Side-chain swaps in a nanobody against an NlpC/P60 domain-containing protein

The target was an NlpC/P60 domain-containing protein: MRLTLNNLVGTPWKELPCWELVVEVYKRAGIQLEPYATYWPDMNSPWHEVKEPEVGDIIVMNLYGNNADHIAVYVGEGKMIHSTEYAGVCIVPIDRLRKRILGVYRHKEAQND

The starting nanobody, numbered sequentially along its chain, was: EVQLLESGGGLVQPGGSLRLSCAASGFFNSLTLGSWVRQAPGKGPEWVSGIRYKGDSTYYADSVKGRFTISRDNSKNTLYLQMNSLRAEDTAVYYCARLLLFLTEFNDDLNYRGQGTLVTVSS

Folding the sequences together gives this model.
């Protein structure tokens, strides 16, 4: 999956909270994400869990102690893009937050057709 | 710690109304859809309605559009479902749920629900 990230870093959190950042990144890649989760429980999610991140995968975290409460996009070279209230959109090493990671997920449209 | 407590269920006649409430502390964030899910006796769960964490977008299953209204009060961390024009087929246990925008049903640690409140629509 190829990412277009220009002009994202530095965007305030109020404009792009963590999920909205994922939607924007995927929109730039030509993938329209659904604006809500309706996968309960008999619905097919477009996401599947993977063991190792590839560019475009989402990294789900427990950052604030509320279980799955934060998300980033893997951008390659051990780095991820995410949005936090205090820093807005930034690119950071995965290793900074590795203990907070709950899982890595890949979208079905990011794979071969 | 996430806690969900539903209330407001009961027995009502067809055409009647009920308002369900869900008290949820620290529950909603940008990854979540505050949701109502119902399960009729002997049937699988059915997603009913959802609302984004800021309350800016609402969503409904086709079976309830125009009859049900989801809302939230951020000052009280409370999710509501106003149910109007109730029908016998609306009879179910109604769950308040935190649904993640990307996950499947089998991981209850990542999707939360309350104990449910029973709604019975009967003559």
């Amino acid at each position: 999956m190829r990412l277009t990230l220009n002009n994202l870093v530095g965007t305030p959190w109020k404009e792009l909270p963590c999920w909205e950042l994922v939607v924007e990144v995927y929109k730039r890649a030509g993938i329209q994400l659904e604006p809500y989760a309706t996968y309960w429980p008999d619905m097919n999610s477009p996401w599947h869990e993977v063991k190792e991140p590839e560019v475009g995968d989402i990294i789900v975290m427990n950052l604030y102690g509320n279980n799955a409460d934060h998300i980033a996009v893997y951008v390659g070279e051990g780095k991820m893009i995410h949005s936090t209230e205090y820093a807005g959109v930034c690119i950071v090493p995965i290793d900074r937050l590795r203990k907070r990671i709950l899982g890595v997920y890949r979208h079905k449209e990011a794979q071969n057709d | 710690e996430v806690q969900l407590l539903e209330s407001g269920g009961g027995l009502v006649q067809p055409g009647g109304s009920l308002r369900l409430s869900c008290a949820a502390s620290g529950f909603f964030n940008s990854l979540t859809l505050g949701s109502w899910v119902r399960q009729a006796p002997g049937k699988g769960p059915e997603w009913v309605s959802g609302i984004r964490y800021k309350g800016d977008s609402t969503y409904y299953a086709d079976s309830v559009k125009g009859r049900f209204t989801i809302s939230r009060d951020n000052s009280k961390n409370t999710l509501y479902l106003q149910m109007n024009s109730l029908r016998a087929e609306d009879t179910a246990v109604y769950y308040c749920a935190r649904l993640l925008l990307f996950l499947t049903e089998f991981n209850d640690d990542l999707n939360y629900r309350g104990q449910g409140t029973l709604v019975t629509v009967s003559s």

Every structure and outcome described here was computed, and none was measured.

Variant 1. The swap E105V replaced a CDR3 glutamate that only grazed target Y39 and M43. The variant was less likely to bind, by the model, and the starting design remained the baseline. No reliable pose emerged, and the glutamate's faint contacts did not explain the loss.

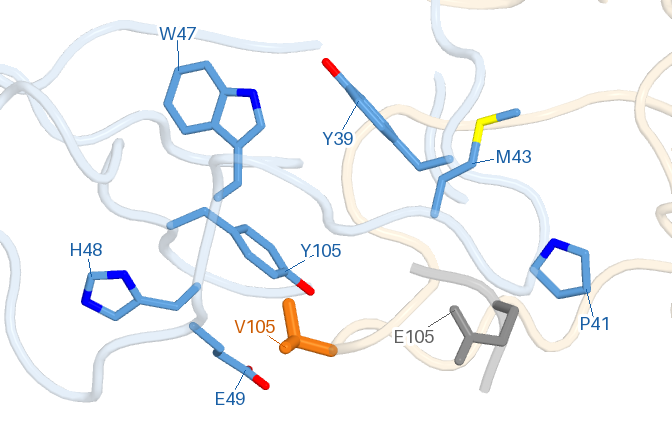
E105V near target Y39, M43 and Y105, with the old side chain in gray, the new one in orange and target residues in blue. Only one of the repeated predictions is pictured each time, with dashes for its possible hydrogen bonds; only those that persist from model to model count as bonds in the text.

Variant 2. Y59I/L101Y/N111V changed three binder residues: Y59 in CDR2 lay against target P35 and Y36, L101 in CDR3 against W19 and Y36, and N111 in CDR3 against W40. The combination was predicted to be harmful and was dropped. The nanobody could not be placed with confidence. Its fit against these target rings may have suffered, but no single swap could be blamed.

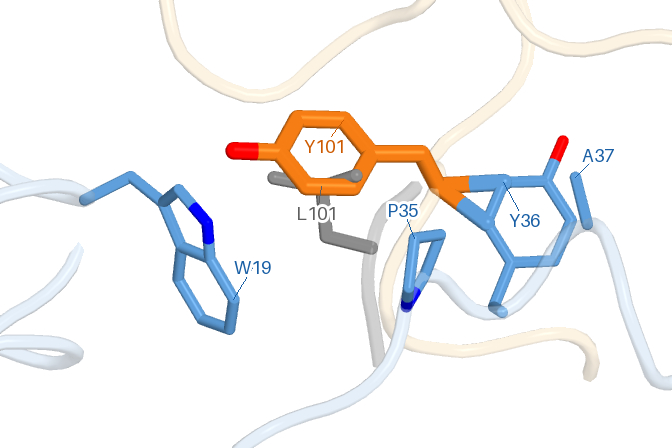
L101Y with target W19, P35, Y36 and A37.

Variant 3. In K54G/Y59E/N111F, the old CDR2 lysine had brushed target K14, while binder Y59 had rested on target P35 and Y36, and N111 on W40. The modelled interaction got weaker, so the baseline stood. There was no dependable pose to inspect. Putting a charge against a proline and an aromatic ring was one possible cost, inseparable from the other swaps.

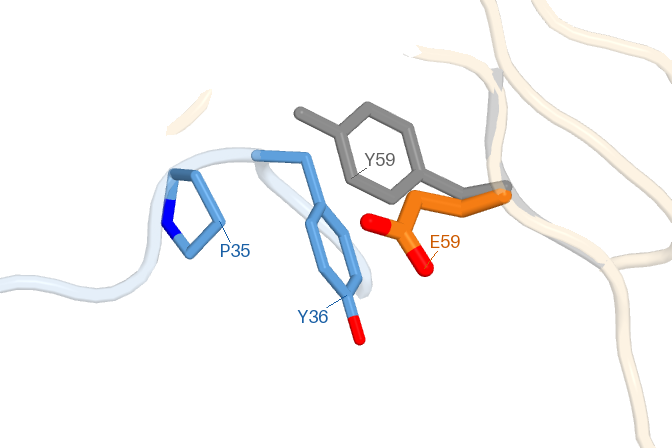
Y59E with target P35 and Y36.

Variant 4. N29R put a long, positive side chain in CDR1, where asparagine had sat against target D69. It was predicted to destabilize the complex and was not kept. No trustworthy pose was obtained. Although arginine can pair with aspartate, this site may have lacked room for it.

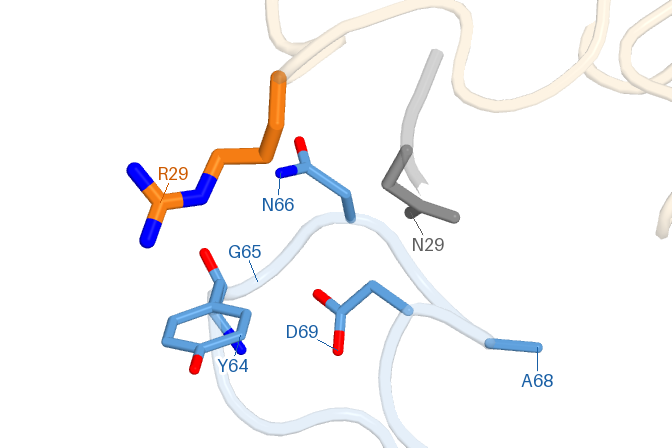
N29R with target Y64, N66, A68 and D69.

Variant 5. K54Y/L101P/E105P altered CDR2 and CDR3. Binder L101 had contacted target W19 and Y36, whereas K54 had only skimmed target K14, and E105 target Y39 and M43. The modelled interaction got stronger, and this became the baseline. In a shifted pose, Y54 met target W13 and P105 met W40, while P101 lay against W19 and P35 and made a backbone-to-backbone hydrogen bond with Y36. Binder R52 also reached target W19, though hydrogen bonds to target N66 and N67 were lost. The prolines may have stiffened CDR3 in a useful shape, and the tyrosine may have added aromatic packing, but their contributions were not separated.

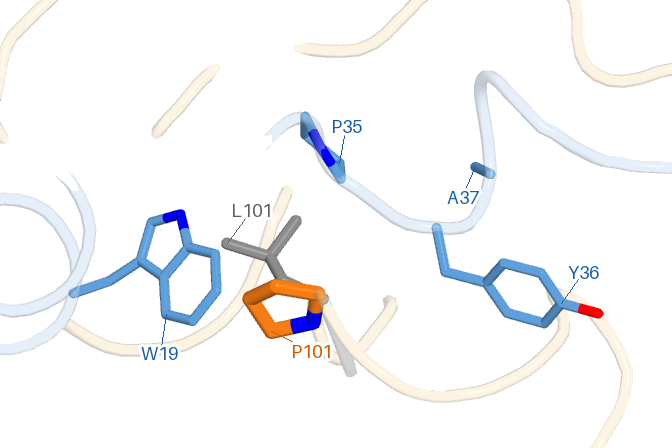
L101P with target W19, P35, Y36 and A37.

Variant 6. F106I exchanged a CDR3 ring that leaned on target W40 for a branched aliphatic side chain. The swap was predicted to be harmless, but brought no gain and was not adopted. I106 had no lasting contact, while binder L103 gained packing with target M43 and a backbone hydrogen bond to S45. The ring's contact therefore seemed dispensable.

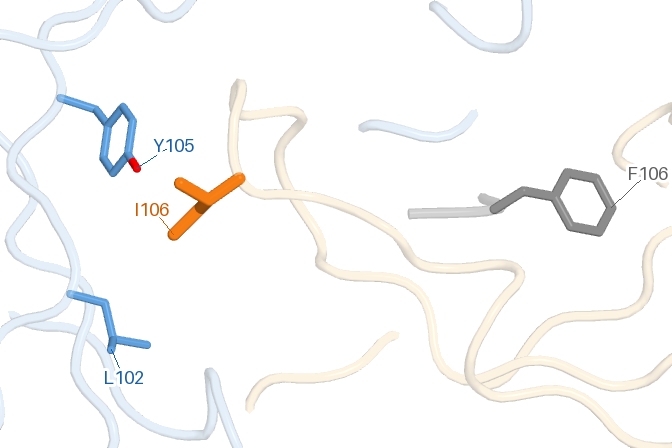
F106I with target L102 and Y105.

Variant 7. F27S/F106V/L110S shrank three hydrophobic binder residues. F27 in CDR1 had lightly touched target N66; in CDR3, F106 had rested on W40 and L110 had grazed N67 and A68. By the model, the variant was less likely to bind, and it was discarded. S27 still brushed target N66, V106 just reached Y105, and S110 had no stable partner. Lost hydrophobic bulk may have mattered, though at which position was unclear.

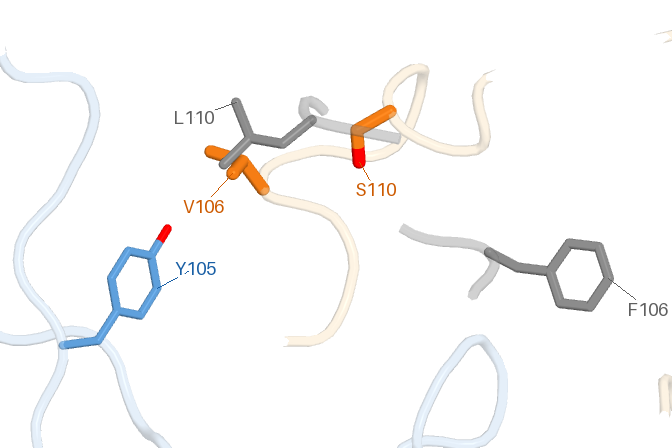
F106V/L110S with target Y105.

Variant 8. S30Q lengthened a CDR1 residue at the fringe of target W13, C18 and D69. The modelled interaction stayed about as strong, and the baseline was retained. Q30 packed against target W13 and C18 and hydrogen-bonded to Y64 and H70. The cost of ordering a flexible amide and stripping away its water may have cancelled those gains.

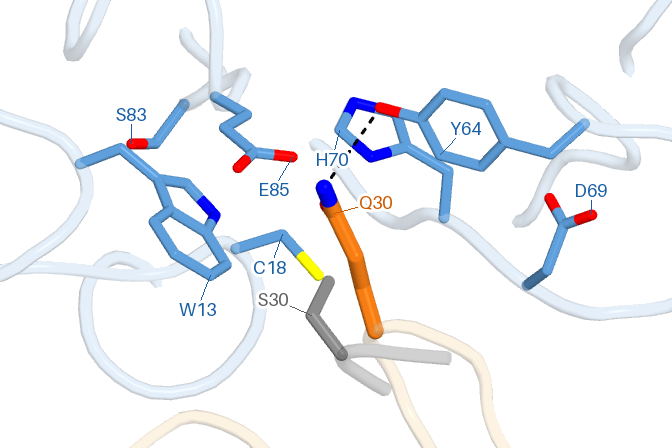
S30Q with target W13, C18, Y64 and H70.

Variant 9. D108S removed a negative charge from a CDR3 position with no persistent target contact. It was predicted to be neutral and was not carried forward. S108 likewise found no partner. The pose moved, with binder Y59 gaining target Y36 and binder R52 losing target W19, among other exchanges that apparently balanced out.

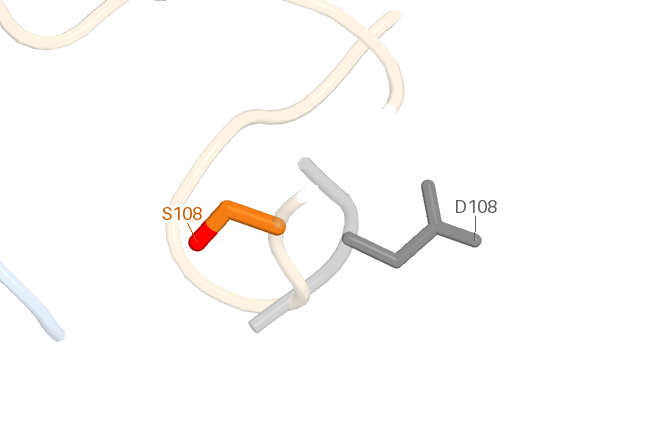
D108S, with no target residue near enough to be drawn.

Variant 10. R52S shortened a CDR2 arginine that lay against target W19 and formed a salt bridge with E20. The swap was predicted to destabilize the complex, so arginine stayed. Serine held neither contact. The site probably favored arginine because one long side chain could both cover the tryptophan and reach the neighboring acid.

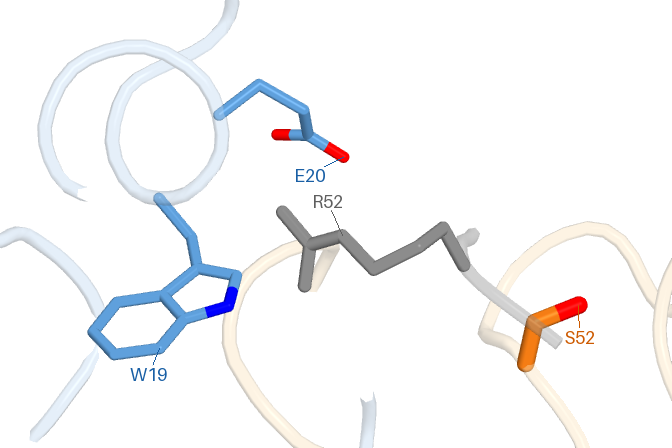
R52S with target W19 and E20.

Variant 11. L31F enlarged a CDR1 residue nestled against target D69, H70 and I71. The modelled interaction weakened, and leucine was kept. F31 retained those neighbors and added target C18 and A68, so the contacts alone did not explain the result. The rigid ring may have fitted less comfortably despite touching more of the target.

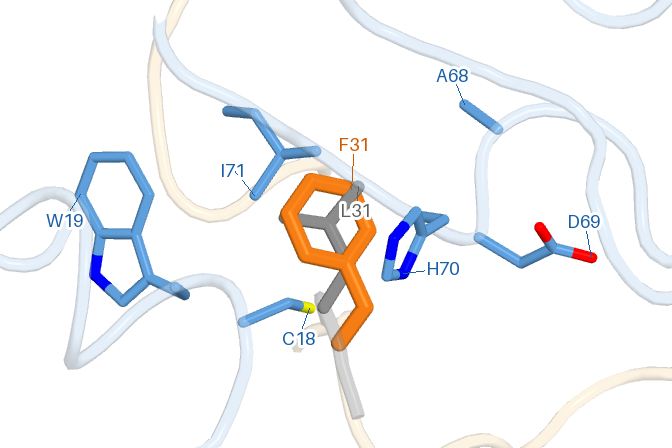
L31F with target C18, A68, D69, H70 and I71.

Variant 12. F106S placed a small polar residue where the CDR3 phenylalanine had contacted target W40. This variant was more likely to bind, by the model, and became the baseline. S106 made no sustained contact, so no new interaction accounted for the gain. Since isoleucine had also given up W40 without benefit, serine may have better suited the solvent or the shape of the loop.

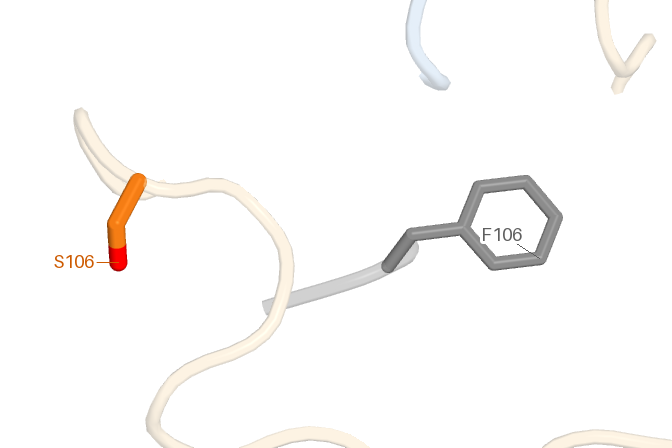
F106S, with no target residue close enough to be shown.

Variant 13. N29S trimmed the CDR1 asparagine, which in this baseline touched target D69 and hydrogen-bonded to the backbone of A68. The swap was predicted to be harmful and was set aside. S29 stayed against target D69 but bonded to that residue's backbone instead. With arginine also unfavorable earlier, asparagine's particular reach seemed to suit this target loop.

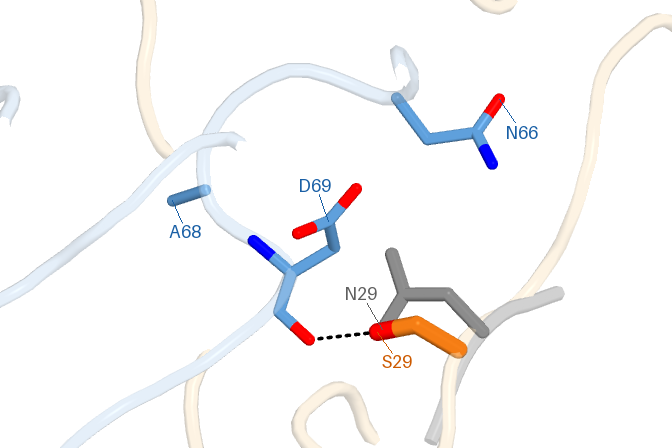
N29S with target N66, A68 and D69.

Variant 14. D109R reversed the charge of a CDR3 residue that had no regular partner on the target. It was predicted to stabilize the complex and entered the baseline. R109 formed a salt bridge with target E49 and a hydrogen bond to the backbone of target L102. Its length and positive charge probably let it use an acidic site that aspartate could not.

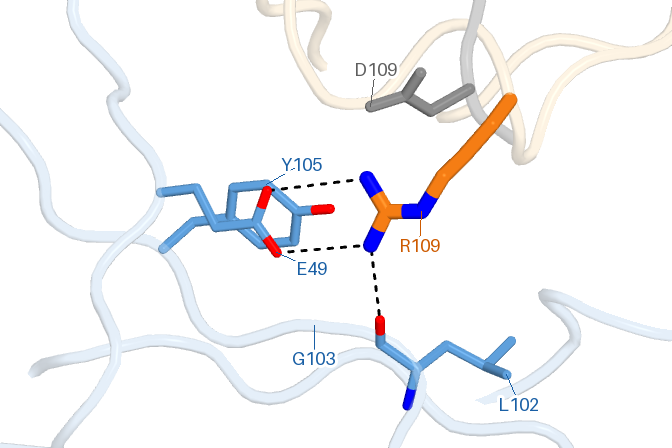
D109R with target E49, L102, G103 and Y105.

Variant 15. F102I/S106Y/D108N fell entirely within CDR3. Binder F102 had sat among target W19, W47, I58, V60, I71 and Y105, while S106 and D108 had no consistent contacts. The modelled interaction got much weaker, and the baseline was unchanged. The pose shifted, I102 no longer reached target V60 or Y105, Y106 met target A68 and L102, and N108 remained free. An underfilled hydrophobic pocket was a plausible cause, although F102I was never tested alone.

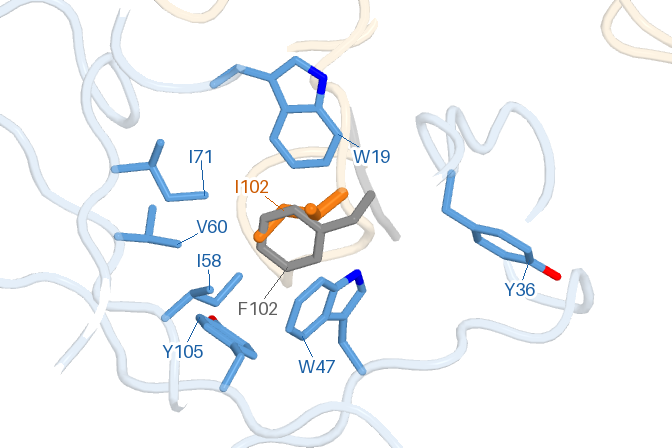
F102I with target W19, W47, I58, V60, I71 and Y105.

Variant 16. T32Y introduced a large ring at a CDR1 position in marginal contact with target A68. It was predicted to be very harmful and was rejected. Y32 hydrogen-bonded to the backbone of A68, but the nanobody shifted. Binder N29 and R98 lost their bonds to the target backbone at A68 and N66, and R109 lost its salt bridge with target E49. Accommodating the ring seemed to cost far more than the new bond returned.

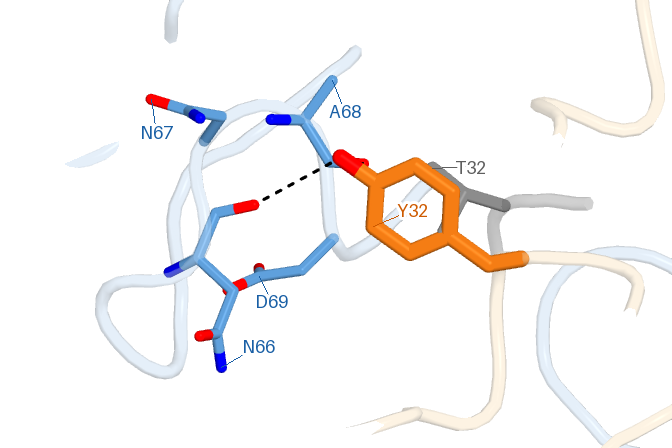
T32Y with target N66, N67, A68 and D69.

Variant 17. R98T replaced the CDR3 arginine that hydrogen-bonded to the backbone of target N66. By the model, this variant was far less likely to bind, and it was not retained. No credible pose was found. Threonine was probably too short to make the bond, and the arginine may also have supported the shape of CDR3.

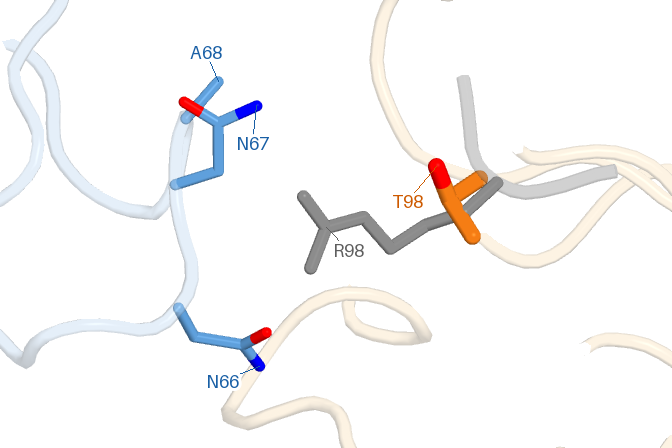
R98T with target N66, N67 and A68.

The best design overall was variant 14, carrying K54Y/L101P/E105P/F106S/D109R: EVQLLESGGGLVQPGGSLRLSCAASGFFNSLTLGSWVRQAPGKGPEWVSGIRYYGDSTYYADSVKGRFTISRDNSKNTLYLQMNSLRAEDTAVYYCARLLPFLTPSNDRLNYRGQGTLVTVSS

By the model, it was far more likely to bind than the starting nanobody, although confidence in its predicted interface was moderate.

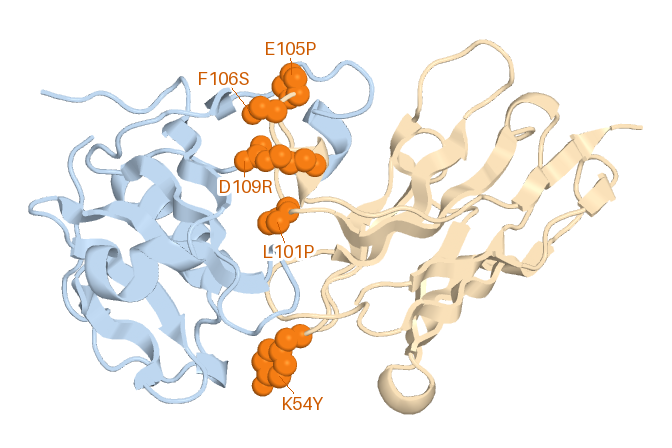
The whole final complex, with the target in pale blue, the binder in pale orange and side chains that differ from the start as orange spheres.

Against this target, the predictions favored hydrophobic packing supported by well-placed polar contacts. Binder F102 supplied an aromatic ring to the pocket lined by target W19, W47, I58, V60, I71 and Y105. Leucine was preferred to phenylalanine at binder position 31, beside target H70 and I71. Binder V37, P45 and L103 covered target W40, and binder W47 and L99 covered target Y36, though none of these was varied. Binder Y54, P101 and P105 were favored as a set.

Among polar residues, the predictions favored arginines at binder positions 52 and 109, facing target E20 and E49. They also favored binder R98 and N29, which bonded to the target backbone at N66 and A68, and a small polar residue at binder position 106. They argued against shortening R52, R98 or N29, adding bulk at CDR1 positions 29, 31 or 32, and the combination that shrank F102. Extra contacts alone did not ensure a predicted gain, particularly when existing hydrogen bonds and a salt bridge were lost in exchange.